The target is the putative universal stress protein YxiE from Nitrosotenuis; the sequence used here may represent a single domain. Its binding site combines a long helical face, carrying both nonpolar and acidic side chains, with neighbouring loops and a strand.

Target sequence: MWQTGMFKDILVPYDNSPPSQNALKIASDIARSNNATVHLLYVIQEVMLPNYFGRTQLNKTMKEYEKEIYNDLKAQALNLLQEQKQKNEKLGIPTKIGTSYGNTSKQILESIKKNKIDLVVIGTTSRKGLSKIRALGSVARKVSEESPCPVLLVH

The binder is a nanobody (VHH), and its starting sequence is the first working design: QVQLVESGGGLVQAGGSLRLSCAASGSIFRGYPMGWYRQAPGKQRELVAVIMRRGRKFYADSVEGRSTISSDNAKNTVYLQLSSLKPEDTAVYYCNAFRLRLRPGVKREEYWGQGTQVTVSS

Structure prediction before any mutation:
Amino acid sequence: MWQTGMFKDILVPYDNSPPSQNALKIASDIARSNNATVHLLYVIQEVMLPNYFGRTQLNKTMKEYEKEIYNDLKAQALNLLQEQKQKNEKLGIPTKIGTSYGNTSKQILESIKKNKIDLVVIGTTSRKGLSKIRALGSVARKVSEESPCPVLLVH
Amino acid sequence: QVQLVESGGGLVQAGGSLRLSCAASGSIFRGYPMGWYRQAPGKQRELVAVIMRRGRKFYADSVEGRSTISSDNAKNTVYLQLSSLKPEDTAVYYCNAFRLRLRPGVKREEYWGQGTQVTVSS
Repeated sequence: MWQTGMFKDILVPYDNSPPSQNALKIASDIARSNNATVHLLYVIQEVMLPNYFGRTQLNKTMKEYEKEIYNDLKAQALNLLQEQKQKNEKLGIPTKIGTSYGNTSKQILESIKKNKIDLVVIGTTSRKGLSKIRALGSVARKVSEESPCPVLLVH
Repeated sequence: QVQLVESGGGLVQAGGSLRLSCAASGSIFRGYPMGWYRQAPGKQRELVAVIMRRGRKFYADSVEGRSTISSDNAKNTVYLQLSSLKPEDTAVYYCNAFRLRLRPGVKREEYWGQGTQVTVSS
């Protein structure tokens, strides 16, 4: 008799890059085989105003403008994730979406705990040489080192 | 090549008014929030006003109540009306178009004009 698989909740950090698209595809295949839910997360790292030399103290108007820029970017991210959610649900794969703001590895680790994630699937770009590995893998490395659940890296 | 062109600067007496214009390409005008910044000699460039694509407007405290940003969709042009001008308003005024866009990661897209000089005499 087939039983529900090892994984129930699979996290995919997603930023529309080719590696993250590959990660989502693989995570979705795993989710189908395990009757699991896919959790898509877009981490917004920072919002930048038009460059007026250096960040000075932001007055109330500039903070409101910065918030408007953030809300627009958040809306773009949710729209992107909603498209992926709809595709997965047509294939019978339950999918949840969310955004967060801040340091990417920290936000991923917090989402793992909050949503009781039991597998993280992260896309990476393959590079040769130590500097390329460091530059490209910093988020994946930190998540792999600190995650309380398995981490699958996808090239 | 040149995608934002400012005009309307010049010499004006204190207490006077001036209207700056920024003509944009149609694609920039339709796709980007637009605004005005200024830079006085020896100072950092600072925000003056921004108009969002949906019409929401933001003004720096230094010009609130003395300025109006607006747009003319038929001409792909954004205007900055300045009134009750002071010598402290003397600066190069720059038109700007700016947004953050999702592409692999977050991409900063911005355009600046070459600037137009406003000089306010006492």

All structures and binding effects described here are computed and would need testing in the laboratory. Residues are numbered sequentially along each chain, not by an antibody scheme. Each variant introduces mutations into the binder and is compared with the working design, the best so far.

## Variant 1: positions 50, 52 and 58

Three CDR2 residues change: valine 50 to phenylalanine, methionine 52 to lysine and phenylalanine 58 to tryptophan. All three originally rest against the target's Tyr65, and the latter two also touch its Glu68.

Where these mutations are made, predicted affinity slips. Lys52 forms a salt bridge to target Glu68, but of the three only Phe50 still reaches Tyr65. Thinner packing around that ring may outweigh the new charge pair.

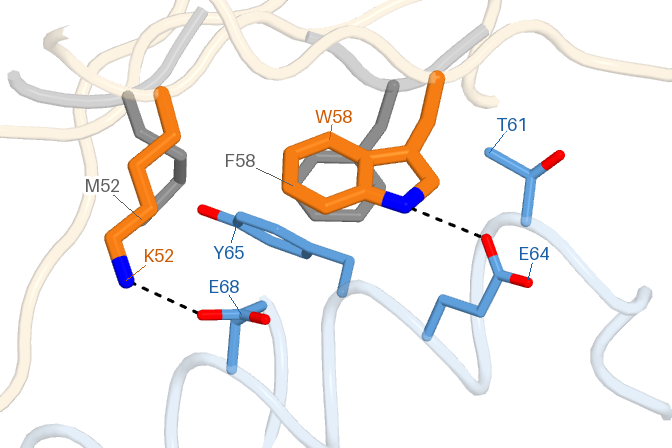
Phenylalanine 58 to tryptophan and methionine 52 to lysine, with old side chains gray, new ones orange, and target Thr61, Glu64, Tyr65 and Glu68 blue. These views use one predicted model apiece and draw its polar contacts as dashes; the text goes by what most predictions agree on, which may be fewer bonds.

## Variant 2: positions 58, 98 and 108

The mutations are phenylalanine 58 to tyrosine and, in CDR3, phenylalanine 98 to leucine and arginine 108 to aspartate. Phe58 lies along the target helix, while Phe98 and Arg108 both meet target Leu49 and Pro50.

Under this variant, interaction is predicted to be strongly disfavoured. No reliable bound arrangement emerges, so the loss cannot be traced to particular contacts.

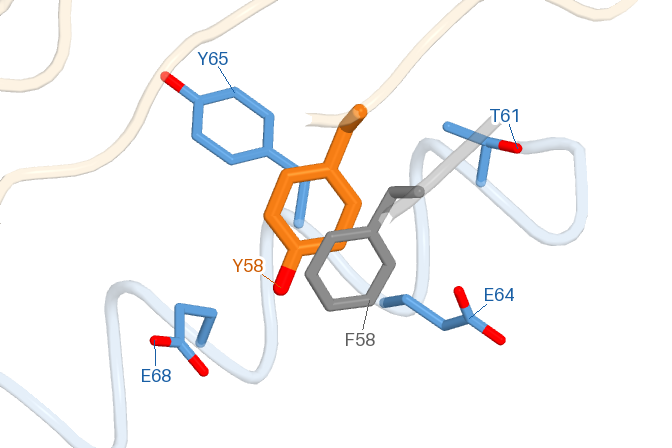
Phenylalanine 58 to tyrosine, beside target Thr61, Glu64, Tyr65 and Glu68.

## Variant 3: position 59

The sole mutation is tyrosine 59 to valine, at a CDR2 residue whose backbone hydrogen-bonds to target Thr61.

It appears to have little effect on modelled binding, and the working design stays as it is. Val59 only grazes that threonine, suggesting that neither the bond nor the aromatic ring contributes much.

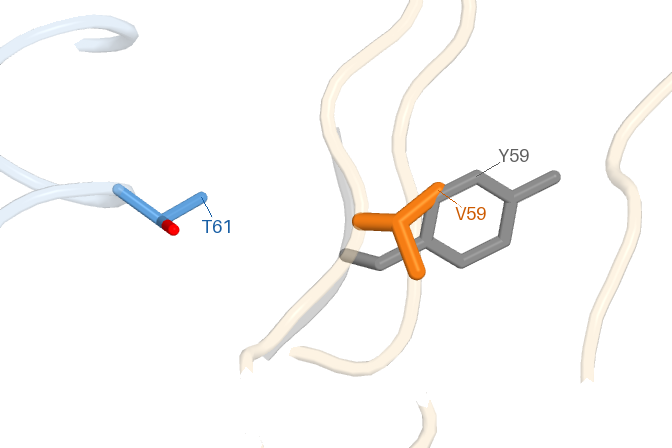
Tyrosine 59 to valine, beside target Thr61.

## Variant 4: positions 96, 102 and 104

In CDR3, this variant changes asparagine 96 to phenylalanine, leucine 102 to tryptophan and proline 104 to threonine. Asn96 scarcely reaches target Pro50, Leu102 nestles among target Tyr42, Leu73, Gln76 and Ala77, and Pro104 touches target Ser17.

With these mutations, computed affinity falls steeply, and the binder cannot be placed with confidence. Two large new rings may crowd the interface, although no single change is isolated.

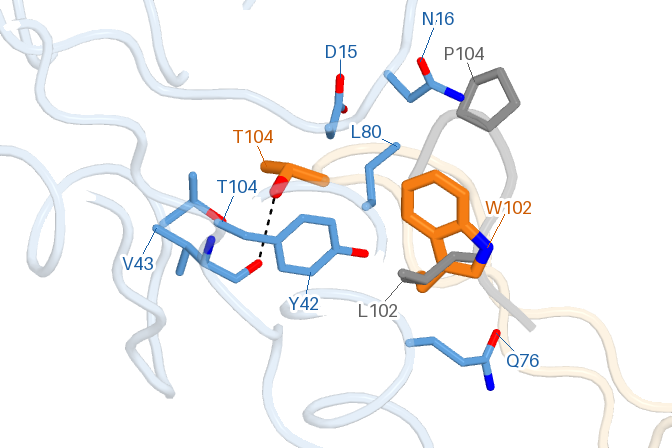
Leucine 102 to tryptophan and proline 104 to threonine, near target Asp15, Asn16, Tyr42, Gln76 and Leu80.

## Variant 5: position 56

The mutation is arginine 56 to tyrosine. This CDR2 arginine makes a salt bridge with target Glu68.

Interaction is expected to be disfavoured. Tyr56 lies against the glutamate but cannot pair with its charge, which probably explains the decline. A new salt bridge from binder Arg53 to target Asp72 does not compensate.

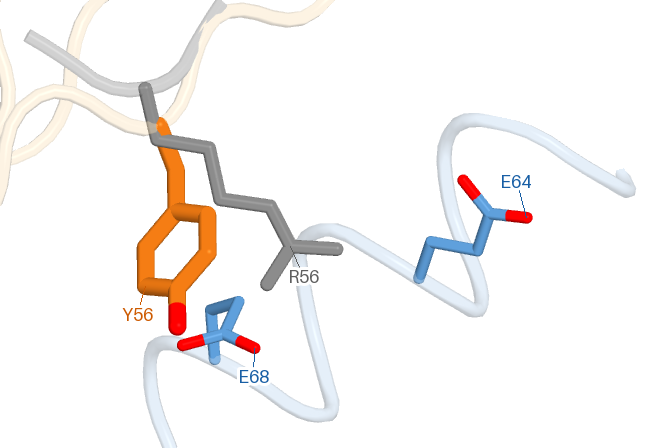
Arginine 56 to tyrosine, beside target Glu64 and Glu68.

## Variant 6: positions 58, 100 and 105

This variant combines phenylalanine 58 to asparagine, leucine 100 to glutamate and glycine 105 to aspartate. Phe58 covers the target helix, Leu100 sits against target Val47, Ile69 and Leu73, and the Gly105 backbone hydrogen-bonds to target Tyr42.

The combination appears to impair predicted binding. Asn58 hardly reaches the helix, Glu100 keeps only target Leu73, and Asp105 finds no lasting partner. Lost nonpolar packing and the lost backbone bond are both plausible causes.

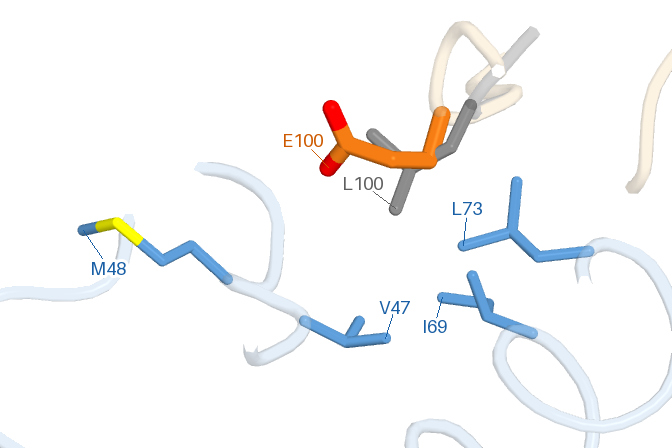
Leucine 100 to glutamate, among target Val47, Met48, Ile69 and Leu73.

## Variant 7: positions 59, 96 and 108

The mutations are tyrosine 59 to aspartate, asparagine 96 to methionine and arginine 108 to tryptophan. Tyr59 bonds to target Thr61, Asn96 brushes target Pro50, and Arg108 hydrogen-bonds to the backbone of target Leu49.

Here the binder's modelled affinity slips. Trp108 rests on target Leu49 and Pro50 without the hydrogen bond, while Asp59 and Met96 make only glancing contact. The new packing may not repay the lost polar bonds.

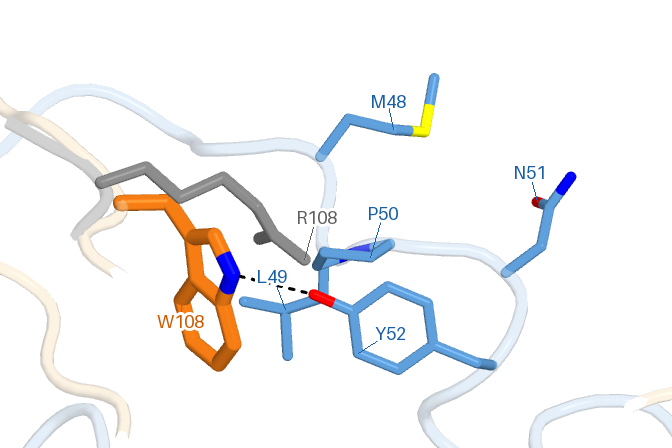
Arginine 108 to tryptophan, beside target Met48 through Tyr52.

## Variant 8: positions 59, 102 and 108

This variant changes tyrosine 59 to asparagine, leucine 102 to aspartate and arginine 108 to glutamine. The original residues hydrogen-bond to target Thr61, Gln76 and Leu49, respectively, and Leu102 also fills the niche beside target Tyr42.

Under these mutations, interaction is computed to be disfavoured. Asn59 keeps its bond and Gln108 bonds to the backbone of target Met48, but Asp102 merely leans on target Gln76. A carboxylate probably suits this largely nonpolar niche poorly.

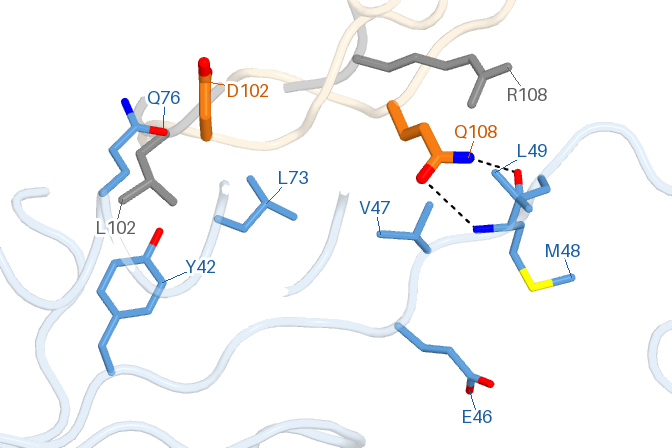
Leucine 102 to aspartate and arginine 108 to glutamine, near target Tyr42, Met48, Leu49, Leu73 and Gln76.

## Variant 9: position 102

The single mutation is leucine 102 to valine. The leucine touches target Tyr42, Leu73, Gln76 and Ala77, and its backbone bonds to Gln76.

The change appears to improve predicted binding, and this variant becomes the working design. Val102 keeps the same partners, so contacts alone do not explain the gain. A shorter, beta-branched side chain that remains nonpolar may fit with less strain.

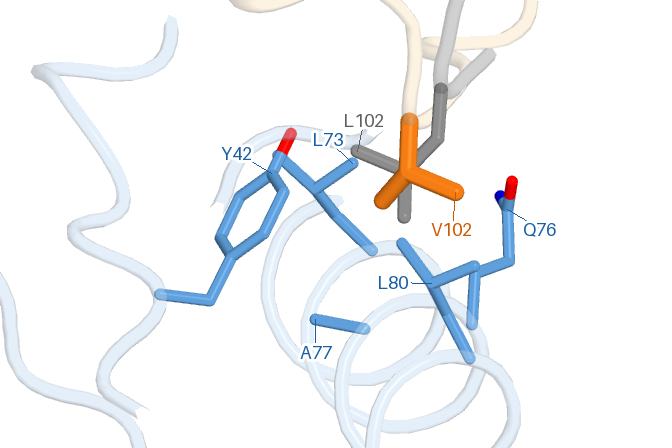
Leucine 102 to valine, among target Tyr42, Leu73, Gln76, Ala77 and Leu80.

## Variant 10: positions 99, 105 and 108

The mutations are arginine 99 to glutamine, glycine 105 to leucine and arginine 108 to serine. In the working design, Arg99 pairs with target Asp72, Gly105 bonds to target Tyr42, and Arg108 bonds to the target backbone at Met48 and Leu49.

Where these changes are made, expected affinity drops sharply. Gln99 and Leu105 hold no persistent contact, and Ser108 only skims target Met48. Releasing several CDR3 anchors together probably accounts for the large loss.

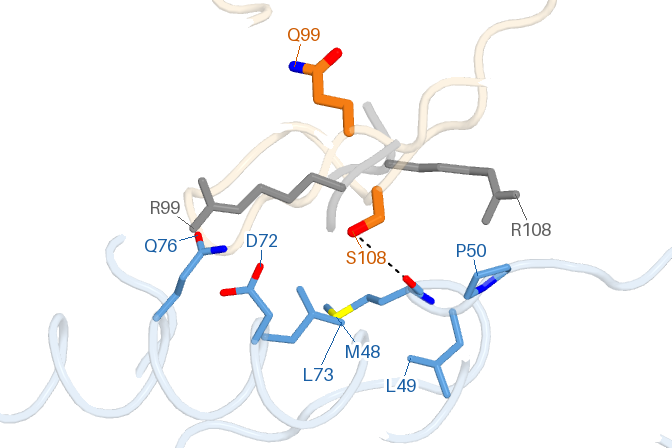
Arginine 108 to serine and arginine 99 to glutamine, near target Met48, Leu49, Asp72 and Gln76.

## Variant 11: positions 98, 100 and 105

This variant combines phenylalanine 98 to leucine, leucine 100 to glutamate and glycine 105 to glutamate. Phe98 and Leu100 both touch target Ile69, while Gly105 bonds to target Tyr42.

Interaction is predicted to be heavily disfavoured. Leu98 sits loosely, Glu100 lies against the target's nonpolar Val47, Ile69 and Leu73, and Glu105 approaches target Asp15. Partial burial of one charge and repulsion of the other may both contribute.

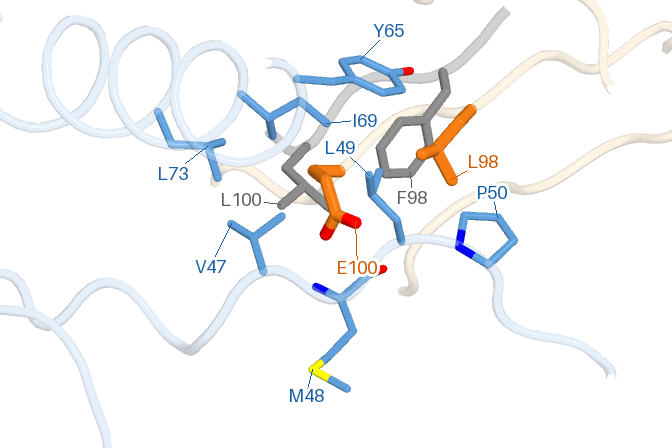
Leucine 100 to glutamate and phenylalanine 98 to leucine, near target Val47, Pro50, Ile69 and Leu73.

## Variant 12: position 102

The mutation is valine 102 to tryptophan, in the niche formed by target Tyr42, Leu73, Gln76 and Ala77.

It appears to impair modelled binding severely, leaving no dependable picture of the complex. The indole ring is probably too large for the space, and could by itself explain the result of variant 4.

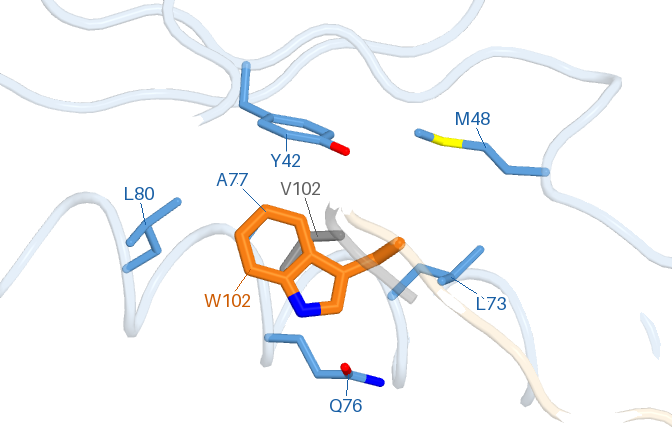
Valine 102 to tryptophan, among target Tyr42, Leu73, Gln76, Ala77 and Leu80.

## Variant 13: positions 50, 56 and 108

The mutations are valine 50 to leucine, arginine 56 to lysine and arginine 108 to tyrosine. Val50 touches target Tyr65, Arg56 bridges target Glu64 and Glu68, and Arg108 bonds to the target backbone.

With this combination, computed affinity slips. Leu50 keeps its partner, Lys56 pairs only with target Glu68, and Tyr108 trades the hydrogen bonds for contact with target Pro50. Lysine may span the acidic pair less well than arginine's broad guanidinium group, though its effect is not isolated.

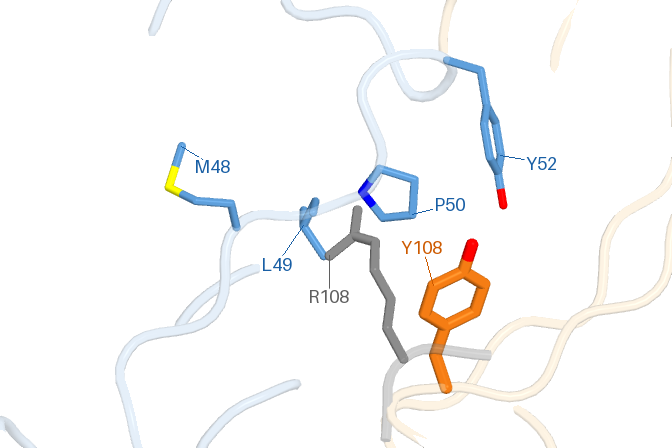
Arginine 108 to tyrosine, beside target Met48, Leu49, Pro50 and Tyr52.

## Variant 14: positions 58, 98 and 108

This variant changes phenylalanine 58 to isoleucine, phenylalanine 98 to leucine and arginine 108 to isoleucine. Phe58 lies on the target helix, Phe98 touches target Pro50 and Ile69, and Arg108 bonds to target Met48 and Leu49.

Under this variant, interaction is predicted to be favoured, and all three mutations enter the working design. Ile58 retains target Glu64, Tyr65 and Glu68, Leu98 retains target Pro50, and Ile108 makes only faint contact. Binder Pro33 and Leu47 now reach target Tyr65, so smaller aliphatic residues may let the surfaces settle together. Other contacts disappear, however, leaving the explanation uncertain.

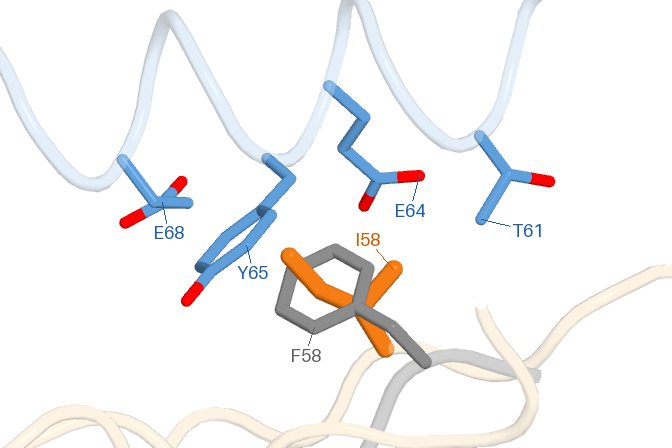
Phenylalanine 58 to isoleucine, beside target Thr61, Glu64, Tyr65 and Glu68.

## Variant 15: positions 103, 104 and 110

The CDR3 mutations are arginine 103 to aspartate, proline 104 to glycine and glutamate 110 to serine. Arg103 touches target Leu80 and pairs with its Glu83, Pro104 meets target Ser17, and Glu110 rests on target Pro50.

Together they appear to improve computed binding, and the working design adopts them. Asp103 hydrogen-bonds to target Asn16, Gly104 makes a backbone-to-backbone bond with target Asp15, and Ser110 bonds to the backbone of target Tyr52. Framework Arg45 also gains bonds to target Phe53 and Thr56. This network, perhaps helped by glycine's flexibility, seems to outweigh the lost salt bridge.

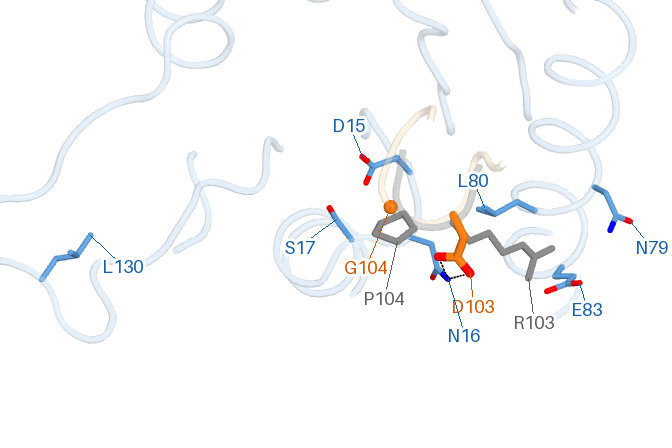
Arginine 103 to aspartate and proline 104 to glycine, near target Asp15, Asn16, Ser17, Leu80 and Glu83.

## Variant 16: positions 59, 103 and 105

The mutations are tyrosine 59 to threonine, aspartate 103 to glycine and glycine 105 to tyrosine. Asp103 engages target Asn16 and Leu80, whereas Tyr59 only brushes target Thr61, and Gly105 skims target Asp15 and Tyr42.

Where these mutations are made, predicted affinity falls steeply. Thr59 and Tyr105 make little contact. Gly103 gives up the aspartate's partners and bonds to target Tyr42, while binder Val102 and Val106 lose their backbone bonds to that residue. This suggests an unfavourable rearrangement of the loop.

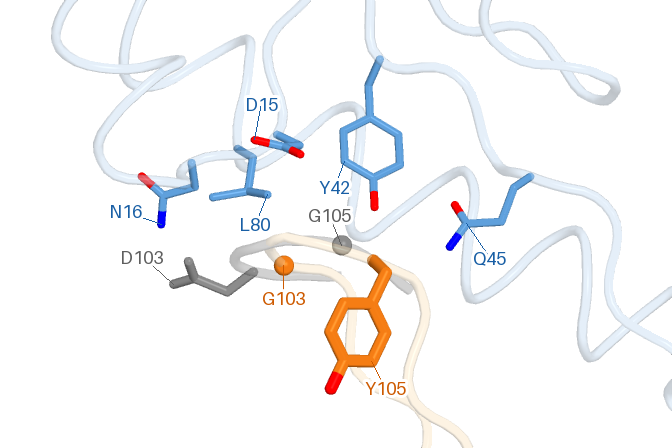
Aspartate 103 to glycine and glycine 105 to tyrosine, near target Asp15, Asn16, Tyr42, Gln45 and Leu80.

## What the target wants from a binder

The best design is variant 15, which also carries the mutations of variants 9 and 14. Its interface is modelled with confidence, and its predicted binding is far better than that of the starting nanobody.

Final sequence: QVQLVESGGGLVQAGGSLRLSCAASGSIFRGYPMGWYRQAPGKQRELVAVIMRRGRKIYADSVEGRSTISSDNAKNTVYLQLSSLKPEDTAVYYCNALRLRVDGGVKIESYWGQGTQVTVSS

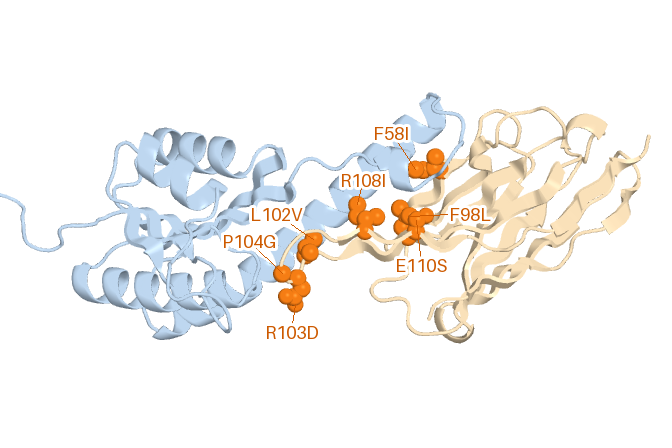
The final complex, with the target pale blue, the binder pale orange, and side chains that differ from the start as orange spheres.

Along the target helix, the predictions favour nonpolar packing bordered by positive charge. Binder Pro33, Leu47, Val50, Met52 and Ile58 gather around target Tyr65. Arg56 pairs with target Glu64 and Glu68, and Arg53 with target Asp72.

In CDR3, they favour modest aliphatic side chains. Leu98 and Leu100 cover target Ile69, Val102 and Val106 meet target Tyr42 and Leu73, and Ile108 lies against target Val47 and Tyr52. Around this core, small residues supply hydrogen bonds: Asp103 and Gly104 to the target's Asp15–Asn16 loop, and Ser110 to its Tyr52 backbone. Of the retained mutations, only valine 102 is tested alone; the others are supported as groups.

The predictions argue against tryptophan at binder position 102 and against trading the charge at 56 for tyrosine. Acidic residues at 100 or 102 and replacements for Gly105 also seem best avoided, although that evidence comes only from combined mutations.